# Mutating a minibinder against mouse MsrB3

The target was the MsrB domain of mouse mitochondrial methionine-R-sulfoxide reductase B3.

Target sequence: QQELRKRLTPLQYHVTQEKGTESAFEGEYTHHKDPGIYKCVVCGTPLFKSETKFDSGSGWPAFHDVISSEAIEFTDDFSYGMHRVETSCSQCGAHLGHIFDDGPRPTGKRYCINSASLSFTPA

Starting binder sequence: QRRRYRHYILRLSERQIRELQRLLGSRIEFIPISRRRAEQLRRYYEERGEPIYIARLSDGDRGALYFVRVDEEYEEALERYLESQ

All structures and outcomes here came from computation, and no affinity was measured.

## Facing target Tyr80 to Met82

The first step changed binder Tyr45 to Leu, in helix 2, and was expected to reduce affinity. The tyrosine had hydrogen-bonded to the backbone of target Tyr80. A leucine side chain cannot do that, which may explain the loss, although its modelled position was uncertain. The starting sequence remained the working design.

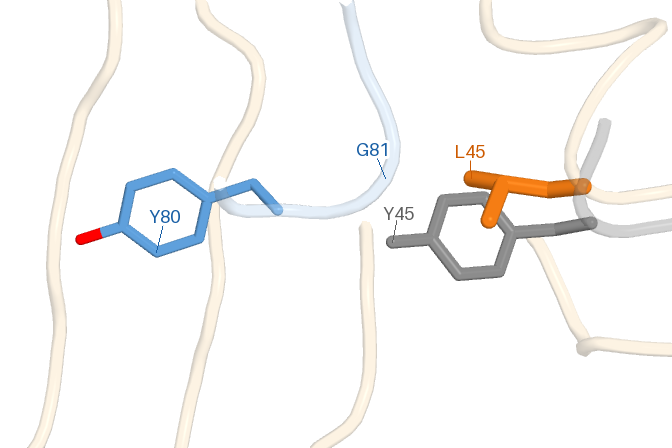
Binder Tyr45 to Leu beside target Tyr80 and Gly81, with the old side chain in gray, the new one in orange and target residues in blue. In every panel, a dashed line is a polar contact in that particular model; the description keeps to bonds found in a majority of the models.

Mutating binder Phe67 to Tyr, in strand 3, left predicted binding about the same and was not kept. Phenylalanine had rested against target Tyr80 and Met82. Tyrosine preserves the aromatic ring, but it could not be placed reliably enough to tell whether those contacts survived.

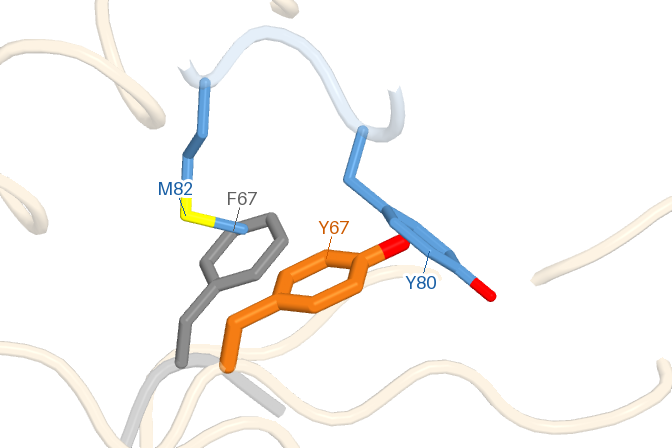
Binder Phe67 to Tyr, with target Tyr80 and Met82.

With Leu41 to Ala, in helix 2, the binder was predicted to bind far better. Leucine had leaned on target Met82, whereas alanine only grazed target Tyr80, Gly81 and Met82. Elsewhere, binder Pro32 left target Ser58, met target Phe100 and Cys112, and formed a backbone hydrogen bond to target Arg84. Binder Arg18 and Ile31 lost some packing. The bulky leucine may have kept the binder from settling against the target, which would explain why a smaller side chain changed contacts beyond its own site. Ala41 entered the working design.

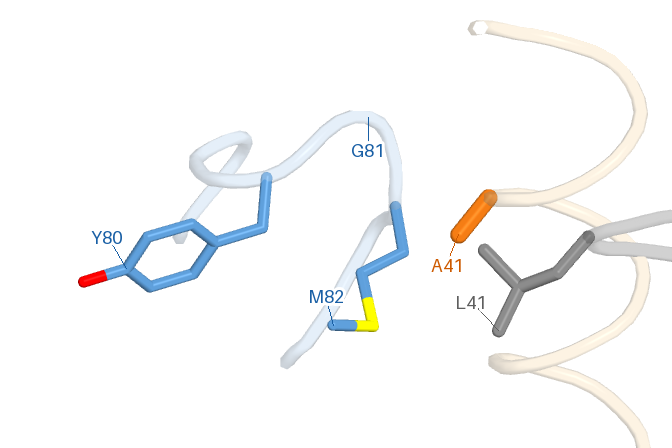
Binder Leu41 to Ala, with target Tyr80, Gly81 and Met82.

## The binder loop after strand 2

Changing binder Pro32 to Val was computed to be roughly neutral. Valine, also compact and nonpolar, kept the contacts with target Trp60, Phe100 and Cys112 and the backbone hydrogen bond to target Arg84. The proline ring therefore seemed dispensable, but with nothing gained, Pro32 stayed.

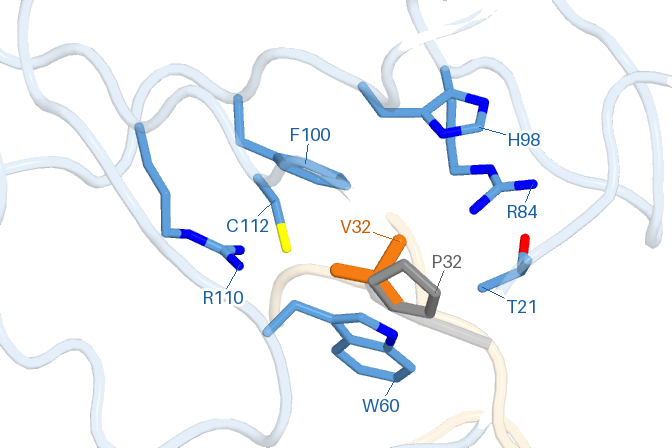
Binder Pro32 to Val among target residues including Trp60, Arg84, Phe100 and Cys112.

At the neighboring binder position, Ile33 to Tyr made little difference to expected affinity and was set aside. Both residues lay against target Met82 and bonded to target Arg110 through their own backbone, so the larger ring found no new partner.

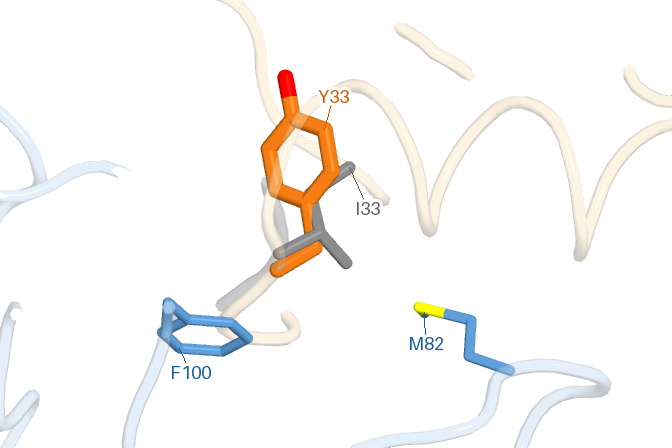
Binder Ile33 to Tyr, with target Met82 and Phe100.

## Along binder helices 1 and 2

The next step, binder Glu14 to Arg in helix 1, was computed to be unfavorable. Arginine kept the contact with target Phe25 and added packing and a hydrogen bond with target His31. Farther along the helix, however, binder Arg18 and Gln21 lost their hydrogen bonds to the backbone of target Phe25 and Ala24. The long side chain may have made its local gains at the expense of the helix's overall fit. Glu14 was retained.

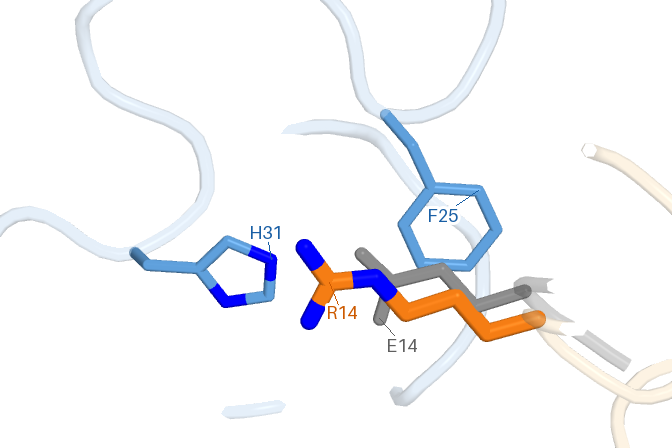
Binder Glu14 to Arg, with target Phe25 and His31.

Predicted affinity hardly moved when binder Tyr45 was changed to Lys, and the mutation was dropped. Lysine made no lasting contact with the target. By now the tyrosine simply lay against target Tyr80, without its original hydrogen bond, so there may have been less to lose than when leucine was tried.

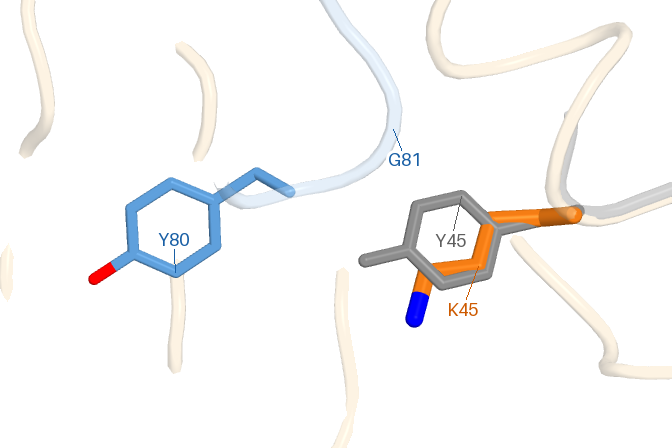
Binder Tyr45 to Lys, with target Tyr80 and Gly81.

Two binder mutations together, Arg37 to Asn in helix 2 and Glu75 to Arg in helix 3, were expected to enhance affinity greatly. Asparagine preserved arginine's contact with target Met82 and its hydrogen bond to the backbone of target His83, while giving up packing against target His83 and Phe100. Binder position 75 had no persistent target contact before or after. A short amide may make the same bond with less loss of flexibility, and it removes a positive charge near target Arg84. Still, the contacts did not clearly explain the gain, and neither mutation was tested alone. Both joined the working design.

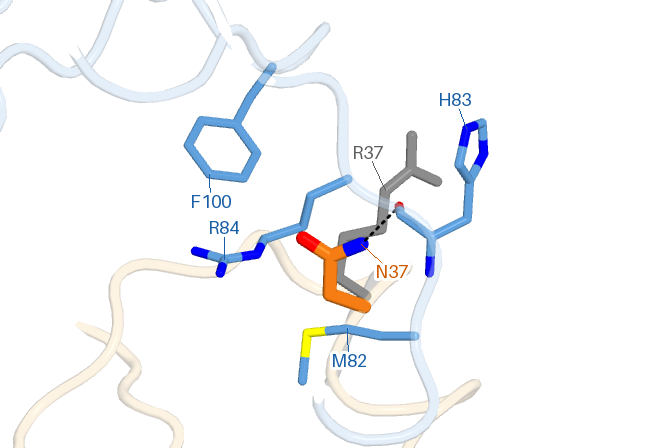
Binder Arg37 to Asn, with target Met82, His83, Arg84 and Phe100.

A binder carrying both His7 to Val, in strand 1, and Asn37 to Asp was predicted to bind worse. Neither residue at position 7 engaged the target steadily. Aspartate touched target Met82 and Arg84 but lost the bond to the target His83 backbone, and binder Gln40 lost its packing with target Met82. Arginine and asparagine side chains can donate a hydrogen bond, whereas a charged aspartate cannot. That was a plausible cause, although an effect of Val7 could not be excluded. Both mutations were discarded.

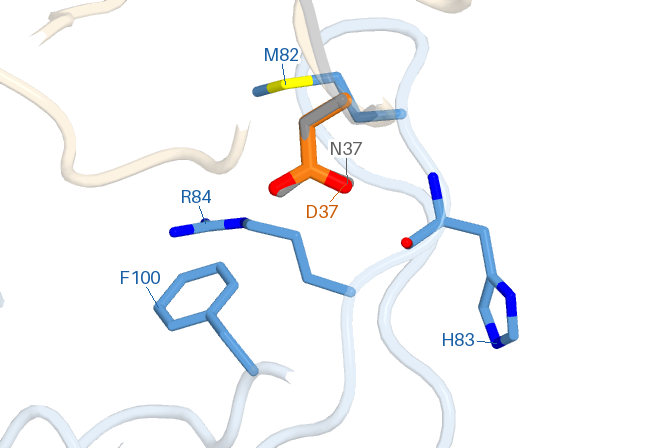
Binder Asn37 to Asp, with target Met82, His83, Arg84 and Phe100.

## The binder loop near target Met82 and Trp60

Tried again in the updated working design, binder Ile33 to Tyr was expected to reduce affinity and was rejected. Its own contacts with target Met82 and Arg110 were again preserved. Among several shifts elsewhere, binder Gln40 parted from target Met82, and binder Ala64 from target Ser58. The cost of the ring apparently depended on the rest of the binder, so a neutral result need not carry over from one sequence to the next.

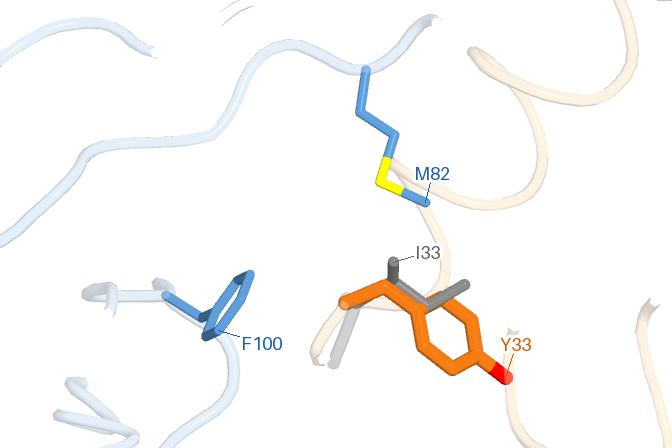
Binder Ile33 to Tyr, beside target Met82 and Phe100.

Binder Pro32 to Ile was predicted to bind about equally well and was not adopted. Isoleucine kept proline's contacts with target Trp60, Cys112 and Arg84 and also reached target Phe100, which proline no longer touched. As with valine, the site appeared to accept another nonpolar side chain without rewarding it.

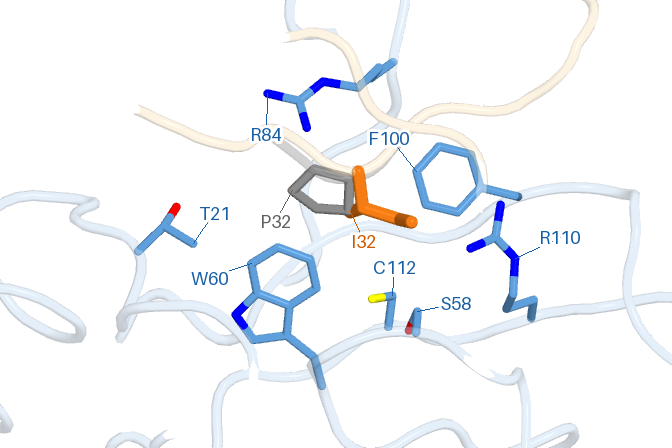
Binder Pro32 to Ile among target residues including Trp60, Arg84, Phe100 and Cys112.

## Binder strand 3

Pairing Ala64 to Glu with Phe67 to Ser in the binder produced no clear change in computed affinity. Glutamate touched target Gly57 as well as Ser58, while serine lost the ring's contact with target Tyr80 and only brushed target Met82. New hydrogen bonds linked binder Glu29 to target Tyr80, and the backbone of binder Ala41 to that of target Gly81. These gains may have offset the missing ring, or the ring may have contributed little. Neither mutation was carried forward.

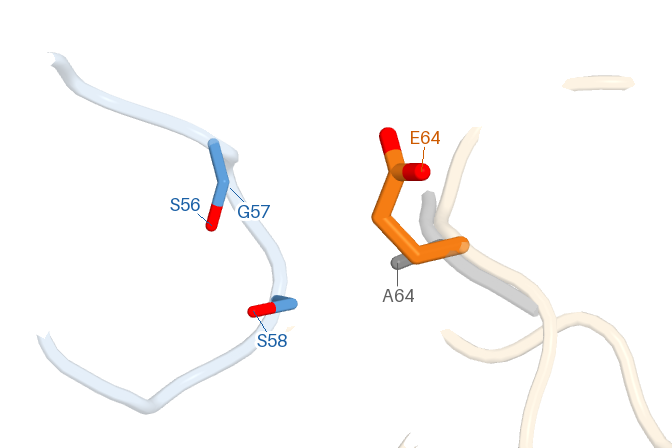
Binder Ala64 to Glu, with target Ser56, Gly57 and Ser58.

Binder Phe67 to Pro, combined with Glu83 to Arg in helix 3, was computed to be strongly unfavorable. Proline still met target Met82 but not Tyr80, and binder Ala64 and Tyr66 both lost packing against target Ser58. Binder position 83 had no stable target contact in either form. Because serine had been tolerated in the previous pair, losing the ring seemed an insufficient explanation. Proline lacks a backbone NH and may have distorted the strand, though its effect was not isolated. The working design was unchanged.

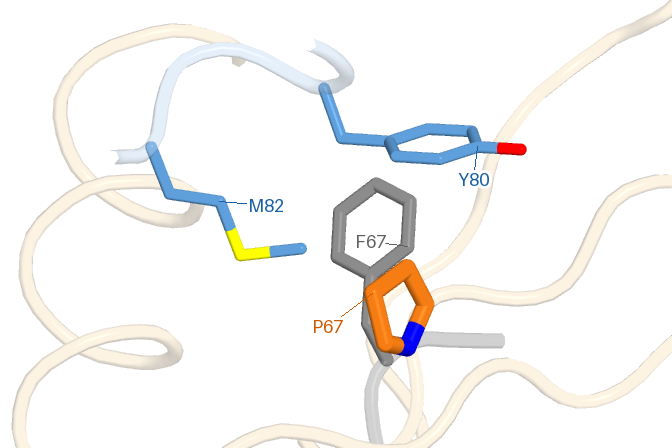
Binder Phe67 to Pro, with target Tyr80 and Met82.

## Near target His83 and His31

Changing binder Arg36 to Thr, in helix 2, was expected to enhance affinity slightly. Arginine had only skimmed target His83, and threonine had no consistent target partner. Binder Pro32 regained target Phe100, while binder Tyr66 left target Ser58 and hydrogen-bonded to the backbone of target Gly59. Any benefit was probably indirect, and similar shifts had accompanied the neutral Pro32 to Ile, so its cause remained unclear. Thr36 was kept.

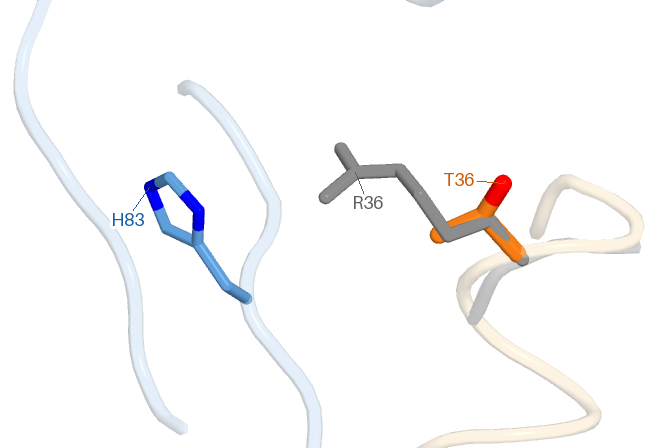
Binder Arg36 to Thr, with target His83.

With Glu14 to Lys, the binder was predicted to bind much as before, and glutamate stayed. Both residues lay against target Phe25 and hydrogen-bonded to target His31. Tolerance of this charge reversal suggested that positive charge alone had not caused the earlier result with arginine.

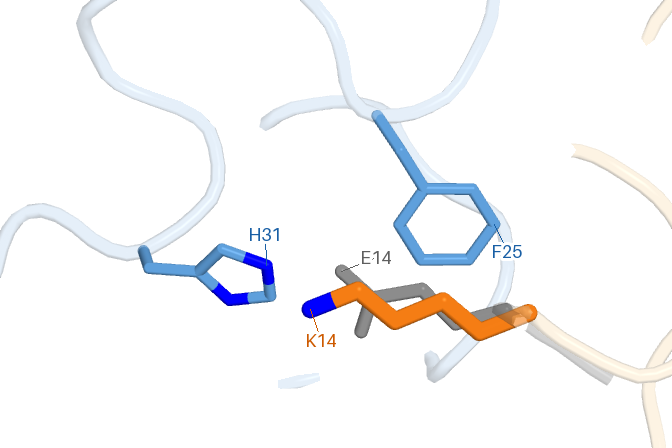
Binder Glu14 to Lys, with target Phe25 and His31.

## The interface as a whole

The best design combined Arg36 to Thr, Arg37 to Asn, Leu41 to Ala and Glu75 to Arg. It was predicted to bind far better than the starting binder, and its interface was modelled with confidence.

Final binder sequence: QRRRYRHYILRLSERQIRELQRLLGSRIEFIPISRTNAEQARRYYEERGEPIYIARLSDGDRGALYFVRVDEEYREALERYLESQ

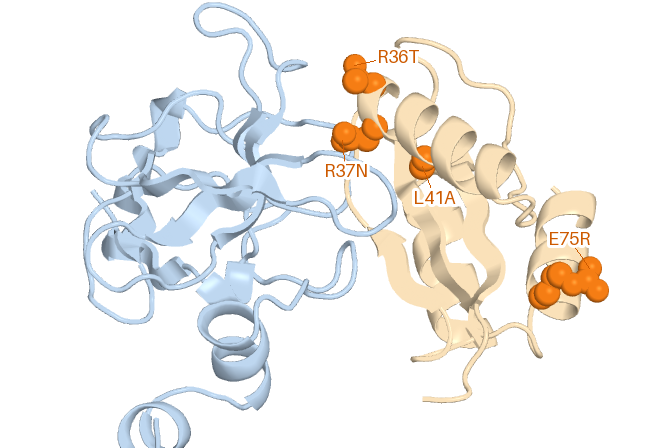
The final complex, with the target in pale blue, the binder in pale orange and side chains that differ from the start as orange spheres.

The predictions favored a binder that fitted closely around target Tyr80 to Arg84. In helix 2, that meant a small side chain at position 41 and apparently a hydrogen-bond donor at 37 for the target His83 backbone, best as Asn37 accompanied by Arg75. Threonine had a slight edge at binder position 36. In the binder loop, proline, valine or isoleucine at 32 suited the nonpolar patch of target Trp60, Phe100 and Cys112, while isoleucine was the safer choice at 33. The backbones of these two residues bonded to target Arg84 and Arg110.

Around this center, binder Tyr45 and Phe67 covered target Tyr80, and either glutamate or lysine at binder position 14 could reach target Phe25 and His31. The predictions argued against giving the binder leucine at 41, arginine at 14 or, in some sequences, leucine at 45 or tyrosine at 33. Less certainly, because each was tested with a second mutation, they also disfavored aspartate at 37 and proline at 67.